The target is a thioredoxin domain-containing protein from Aphidomorpha, or possibly one domain of it. Its binding site combines a helical patch with neighbouring loops, and the binder is a nanobody.

Target sequence: MFLNVAKNMSFSKIISRTFSLTTTRHRIIKIQDQEDFNSQVLKSKEPVVIDFFATWCGPCKMLLPRIEKIIEEHNGTIHLVKVDIDDNAEIAMEYGVSVVPELVLMKDGKVQGKMIGLQDEDKLKKFVSKLSESSTEKK

Starting nanobody: EVKLVESGGGLVQPGGSLRLSCAASGSTFGSALAGWYRQTPGKQRDLVADIKSSGSTNYGDSVKGRFTISRDNTKNTVYLQMNSLKPEDTAVYYCYGLFFDGRFYWGQGTQVTVSS

Backbone model:
Amino acid sequence: MFLNVAKNMSFSKIISRTFSLTTTRHRIIKIQDQEDFNSQVLKSKEPVVIDFFATWCGPCKMLLPRIEKIIEEHNGTIHLVKVDIDDNAEIAMEYGVSVVPELVLMKDGKVQGKMIGLQDEDKLKKFVSKLSESSTEKK
Amino acid sequence: EVKLVESGGGLVQPGGSLRLSCAASGSTFGSALAGWYRQTPGKQRDLVADIKSSGSTNYGDSVKGRFTISRDNTKNTVYLQMNSLKPEDTAVYYCYGLFFDGRFYWGQGTQVTVSS
């Protein structure tokens, strides 16, 4: 009895300390299904960039590191979610996605802009900056 | 330009069967994903089934066990075998495909009516 109790307590402490590590890079999320999309995109308090992609799509693979870099520069104030259209054709259809890659800007559950195709970083920075301009008058 | 042509719709009694076909033409690419959704007036569109080039399938909950999707890559054709049809399966069935050019394409729709 005592030996088992002592081992369990000691083992539990070791496990607890070993499993406390968590990464904080949750700004880039792959959508699993419609329910996940609703919670991560439609109910998001922060603006969201949606990357509609397919794993076999070459231009999609080239776009991803560019958009990831730009989102990281926003220090967690903008979320990046990825939607694989092979697995989520219904979501793609709902947002009128007819070709990949396509980026969709979302704020407060509303589409703020769309950009089709592989784009250079300067165009992507300008595109994403629309999410930071919400209450700011341009002139 | 890819063109999707649907066939096999029609009127059938409850408990009956239909086989839908969707043939693709005009593509030098194969399809990565092909399938059907359906639309009933006044209701949201409904995923019926789709199939990846790998053969992996996905079914809507309301059709699991009754419908079977398959594909013939040599004919660029996707099939939907619909068994044990019910009145609630009445809808316009639309073929769709995601092709390896990165584009979605849609068919014109075919009416399926399940009624005595």

All structures and binding changes here come from computation, not from experiment. Numbering runs sequentially along each chain, and residues are the nanobody's unless marked as the target's.

The site includes target A89, E90, A92 and M93 on the helix, and target W56, I85 to D87 and V97 to V100 in the loops. Each mutant is made from the reference, the best design so far, and replaces it only by outperforming it.

## Mutant 1

What does Y96W/F100M, in CDR3, do to the starting design?

Prediction: It is expected to reduce affinity greatly. W96 keeps the tyrosine's contacts with target A89 and M93, but M100 lets go of target W56. F104 shifts from target A89 toward V97, and Y37 loses target M93. Either swap could be responsible.

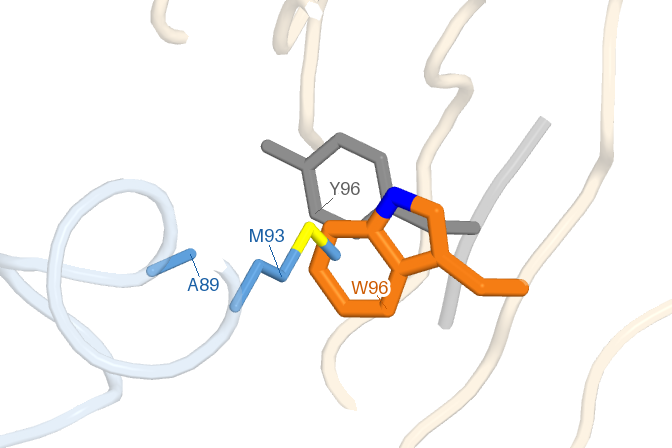
Y96W beside target A89 and M93, with the old side chain gray, the new one orange and target residues blue. Only one of the repeated predictions is pictured each time, with dashes for its possible hydrogen bonds; the text follows the consensus of the predictions, so the two can differ.

## Mutant 2

How does Y96V/L98Y, shrinking one CDR3 residue and enlarging another, fare?

Prediction: The mutant is far inferior by the score and cannot be placed reliably. Valine may fall short of target A89 and M93, while tyrosine may crowd the leucine's spot against target W56 and I85.

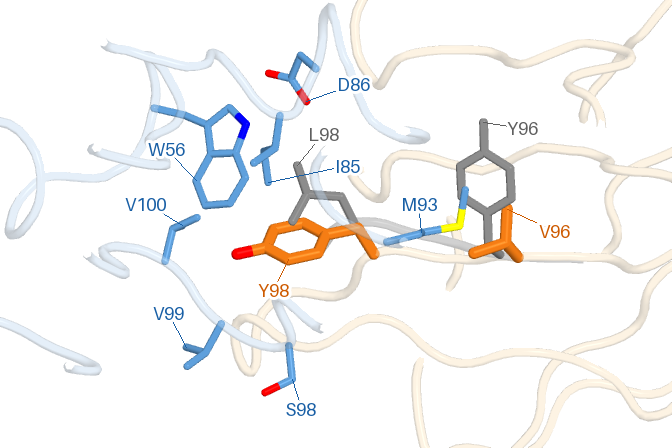
Y96V/L98Y near target W56, I85 and M93.

## Mutant 3

What follows from A32S/S54D, in CDR1 and CDR2?

Prediction: The pair is expected to enhance affinity and becomes the reference. S32 stays against target W56, and its hydroxyl allows a new hydrogen bond to target D86. Position 54 has no lasting contact either way, so the serine is the likelier contributor, though it is not tested alone.

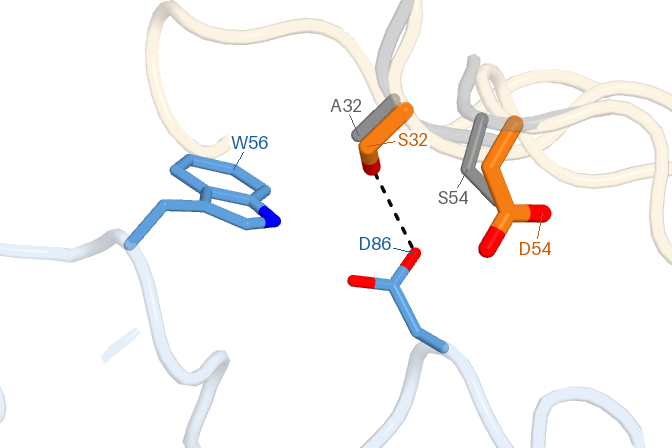
A32S/S54D with target W56 and D86.

## Mutant 4

What happens with K52R/F100N, in CDR2 and CDR3?

Prediction: A large drop in affinity is expected, and the binding position becomes uncertain. K52 had touched target D86 and formed a salt bridge with target D87. Arginine keeps that charge in a different shape, while asparagine removes the ring that met target W56.

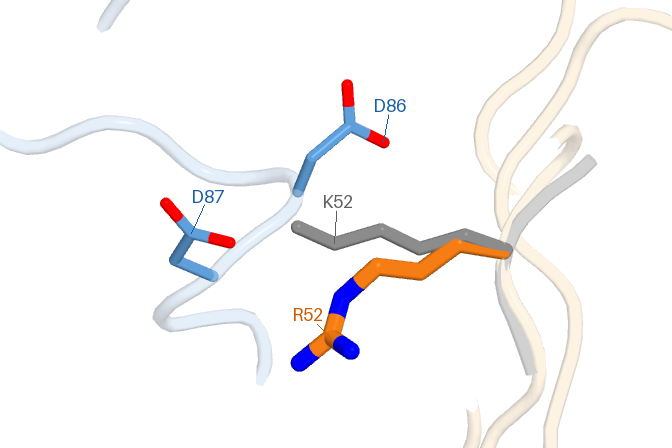
K52R laid onto the reference pose, near target D86 and D87.

## Mutant 5

Where does S32M/F104E, in CDR1 and CDR3, lead?

Prediction: By the score it is much inferior, with no dependable pose. Methionine cannot replace the serine's hydrogen bond to target D86. Glutamate would put a charge among target I85, A89 and A92, nonpolar neighbours better suited to phenylalanine.

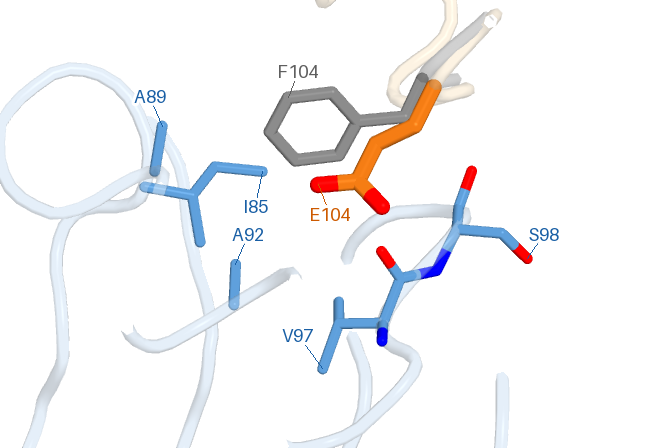
F104E laid onto the reference pose, among target I85, A89, A92, V97 and S98.

## Mutant 6

What if L98F/F100I moves a ring within CDR3?

Prediction: Affinity is expected to fall sharply, and no clear binding mode emerges. Both original residues lay against target W56. Both replacements are hydrophobic too, which suggests that shape matters here.

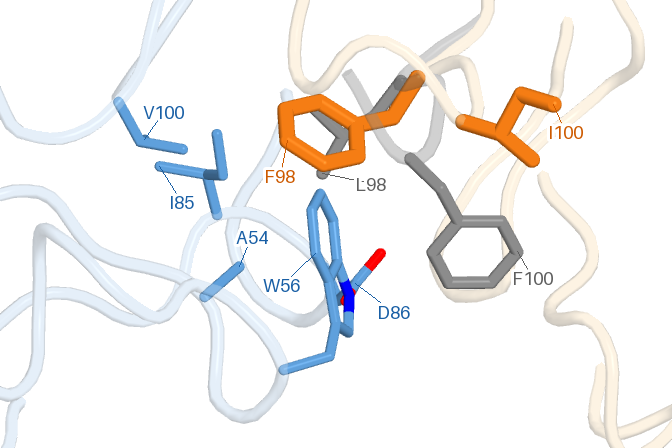
L98F/F100I laid onto the reference pose, near target W56 and I85.

## Mutant 7

How does L33W/F99V, in CDR1 and CDR3, compare?

Prediction: It is far inferior by the score, and its placement is unresolved. L33 rested on target D86, where tryptophan may be too bulky. F99 only grazed target W56, but might support its own loop.

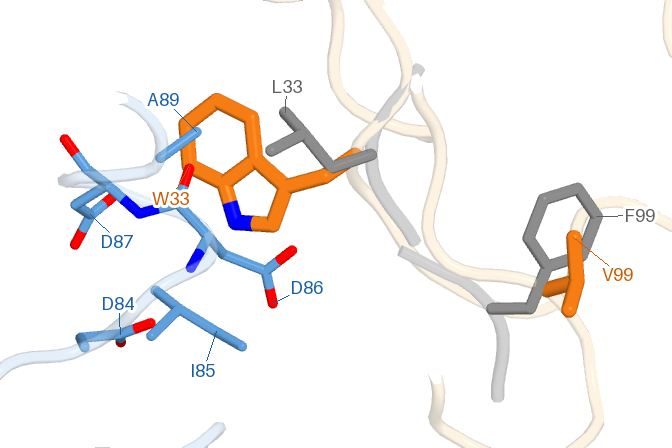
L33W/F99V laid onto the reference pose, near target I85, D86 and D87.

## Mutant 8

What comes of S53R/L98I, in CDR2 and CDR3?

Prediction: This mutant is superior by the score and becomes the reference. I98 keeps the leucine's contacts with target W56 and I85, and F104 gains target M93. Position 53 stays without a stable contact. Isoleucine's branching near the backbone may improve the fit, but the swaps are not separated.

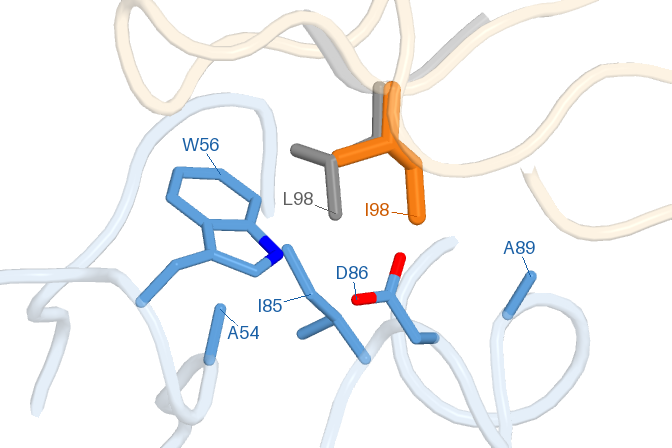
L98I beside target W56, I85 and D86.

## Mutant 9

What is the effect of L33V/Y96P, in CDR1 and CDR3?

Prediction: The swaps are expected to reduce affinity substantially, leaving no trustworthy pose. Shorter side chains may lose the original contacts with target D86 and M93, and proline could distort the strand entering CDR3.

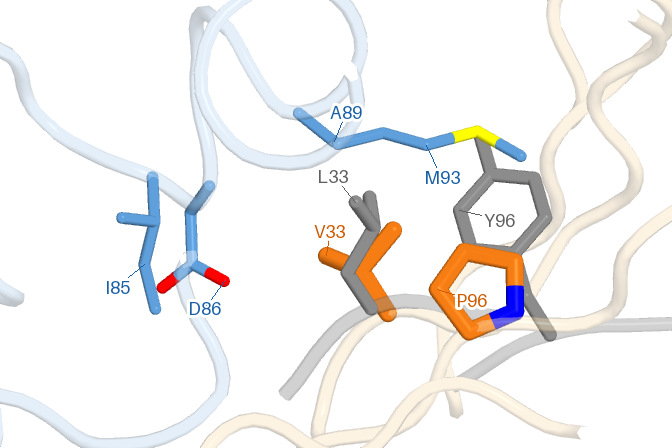
L33V/Y96P near target D86, A89 and M93.

## Mutant 10

How does L33R/F100I, in CDR1 and CDR3, turn out?

Prediction: The score marks it as greatly inferior. R33 keeps contact with target D86 and hydrogen-bonds to its backbone, but S32 loses its own bond to that residue. I100 only brushes target W56, so the new bond seems not to repay the losses.

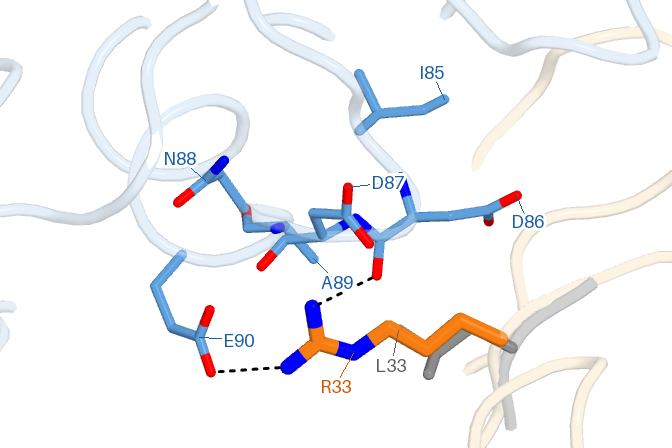
L33R near target D86 and D87, with the old binder laid onto the new pose.

## Mutant 11

What do the neighbouring CDR1 swaps S32N/L33I do?

Prediction: They are expected to reduce affinity markedly. Both positions keep their contacts, including the hydrogen bond to target D86. Elsewhere Y37 gains target E90, but K52 slips off target D86, and Y96 and F104 lose target M93. Small CDR1 changes may shift the whole interface.

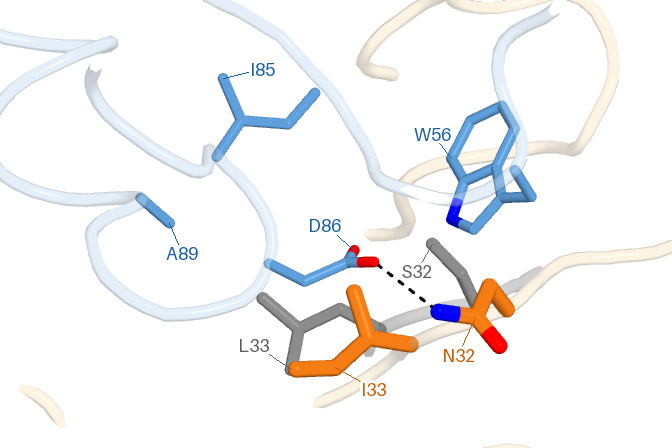
S32N/L33I with target W56 and D86.

## Mutant 12

What does I98T/G102N, adding polar groups to CDR3, bring?

Prediction: Affinity is expected to be essentially unchanged, so the reference stays. T98, branched like isoleucine, keeps target W56 and I85 and adds a hydrogen bond to target D86. N102 retains the backbone bond to target V100 and now nestles against target C57 and V100. Further contacts appear at S32, R45 and L47, yet the cost of burying polar groups may cancel the gains.

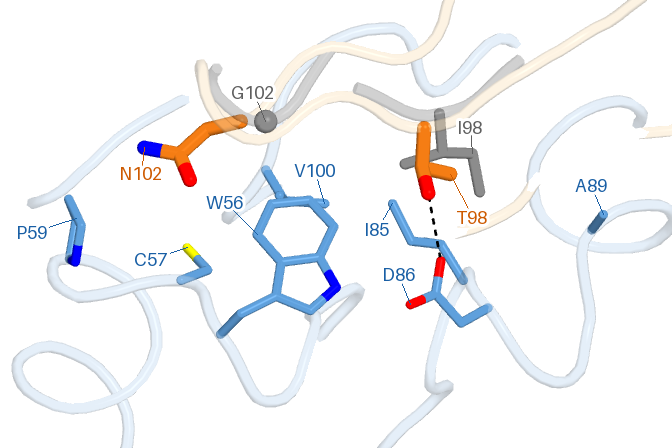
I98T/G102N near target W56, C57, I85, D86 and V100.

## Mutant 13

How does CDR3 respond to I98M/F104A?

Prediction: The result is far inferior by the score and has no settled pose. F104 had spanned target I85, A89, A92, M93, V97 and S98, a hollow that alanine cannot fill. Flexible methionine may also fit poorly against target W56 and I85.

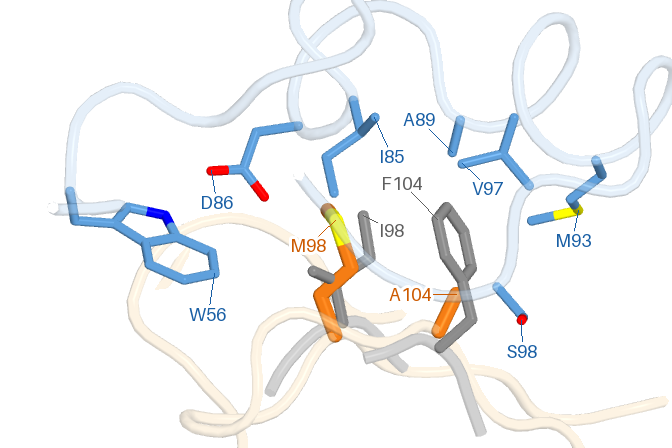
I98M/F104A laid onto the reference pose, near target W56, I85, A89 and M93.

## Mutant 14

What results from S32A/F100M, in CDR1 and CDR3?

Prediction: A steep loss of affinity is expected. Both positions still touch target W56, but A32 gives up the hydrogen bond to target D86, and M100 offers no aromatic face.

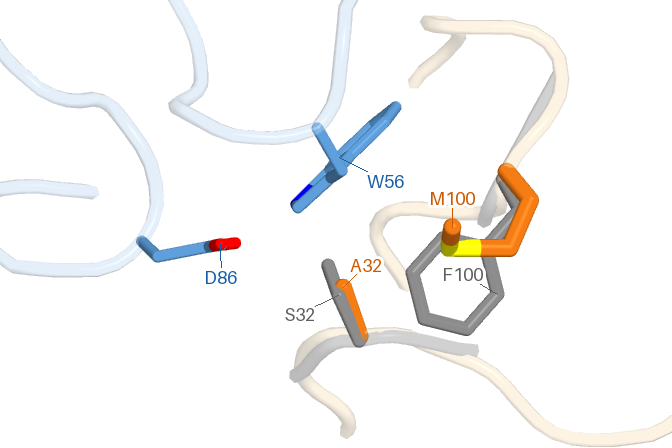
S32A/F100M with target W56 and D86.

## Mutant 15

And F100L/R103T, both in CDR3?

Prediction: This pair is much inferior by the score. L100 still meets target W56, and T103 still meets target V99. The contacts do not explain the drop.

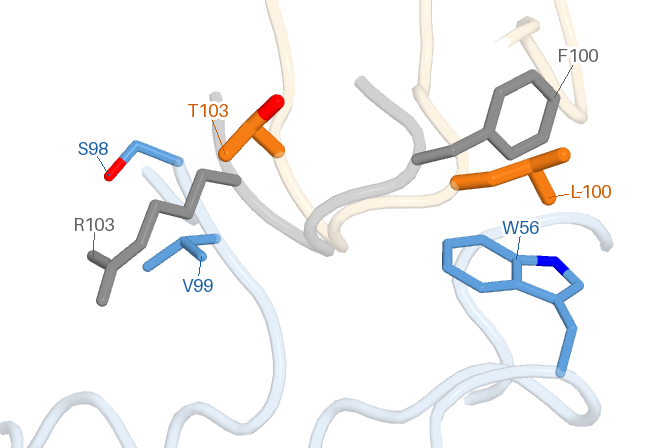
F100L/R103T near target W56, S98 and V99.

## Mutant 16

What happens when Y96R/G102E adds opposite charges to CDR3?

Prediction: It is expected to reduce affinity severely, and the model cannot position it with confidence. Y96 had leaned on target M93, while G102 bonded to the backbone of target V100. Both neighbours are nonpolar and probably accommodate charge poorly.

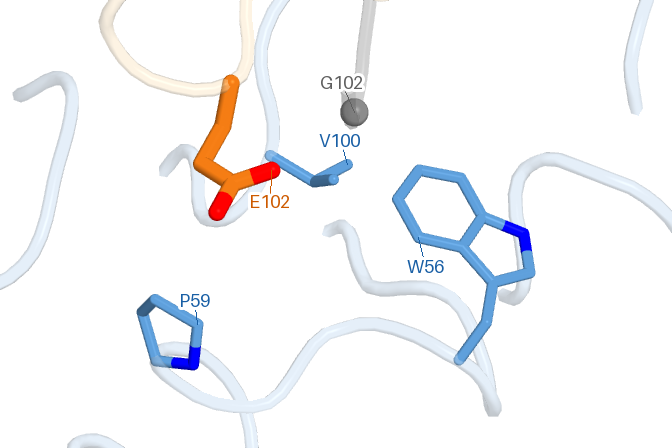
G102E near target W56, P59 and V100.

## Mutant 17

How does F100M/G102L, in CDR3, perform?

Prediction: It is inferior by the score, though less so than mutant 14, which shares F100M. M100 touches target W56. L102 keeps the backbone bond to target V100 and adds contacts with target W56, C57, P59 and V100, perhaps partly offsetting the missing ring.

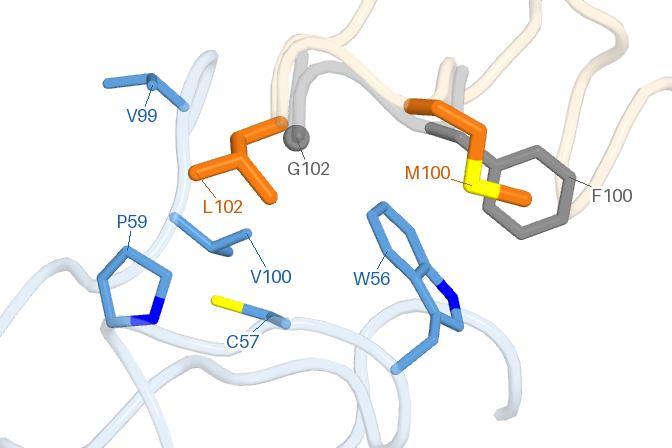
F100M/G102L near target W56, C57, P59 and V100.

## What this target wants

Mutant 8 is the overall best. It carries A32S/S53R/S54D/L98I and is far superior to the start by the score, with a confidently predicted interface.

Final nanobody: EVKLVESGGGLVQPGGSLRLSCAASGSTFGSSLAGWYRQTPGKQRDLVADIKRDGSTNYGDSVKGRFTISRDNTKNTVYLQMNSLKPEDTAVYYCYGIFFDGRFYWGQGTQVTVSS

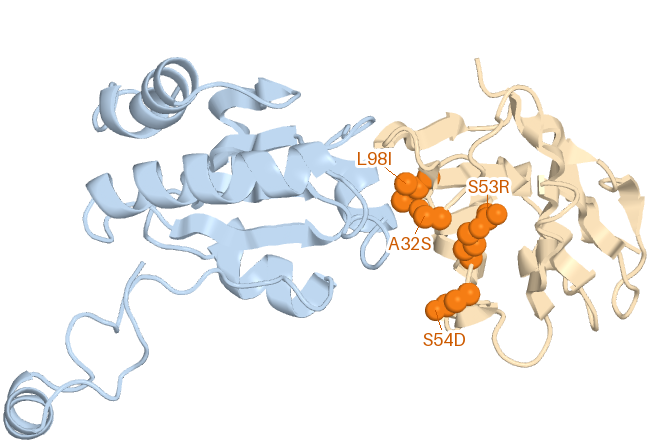
The final complex, with the target pale blue, the binder pale orange and the changed side chains as orange spheres.

Because the swaps came in pairs, lessons about single positions are inferences. The predictions favor an aromatic CDR3: F104 in the hollow around target I85, A89 and A92, Y96 on target M93, and F100 against target W56. Every mutant altering one of these did worse. Position 98 seems to prefer a compact, branched side chain, with isoleucine in the best design and threonine tolerated.

Around target D86 and D87, the predictions favor a small hydrogen-bond donor in S32, leucine at 33 and the K52 salt bridge. Backbone bonds from G102 and F104 to target V100 and S98 complete the interface, and position 102 can accept asparagine, at least alongside T98.

The changes to avoid appear to be rings at 98, charges at 96, 102 or 104, and replacement of the three aromatics. Extra contacts alone do not ensure better predicted affinity.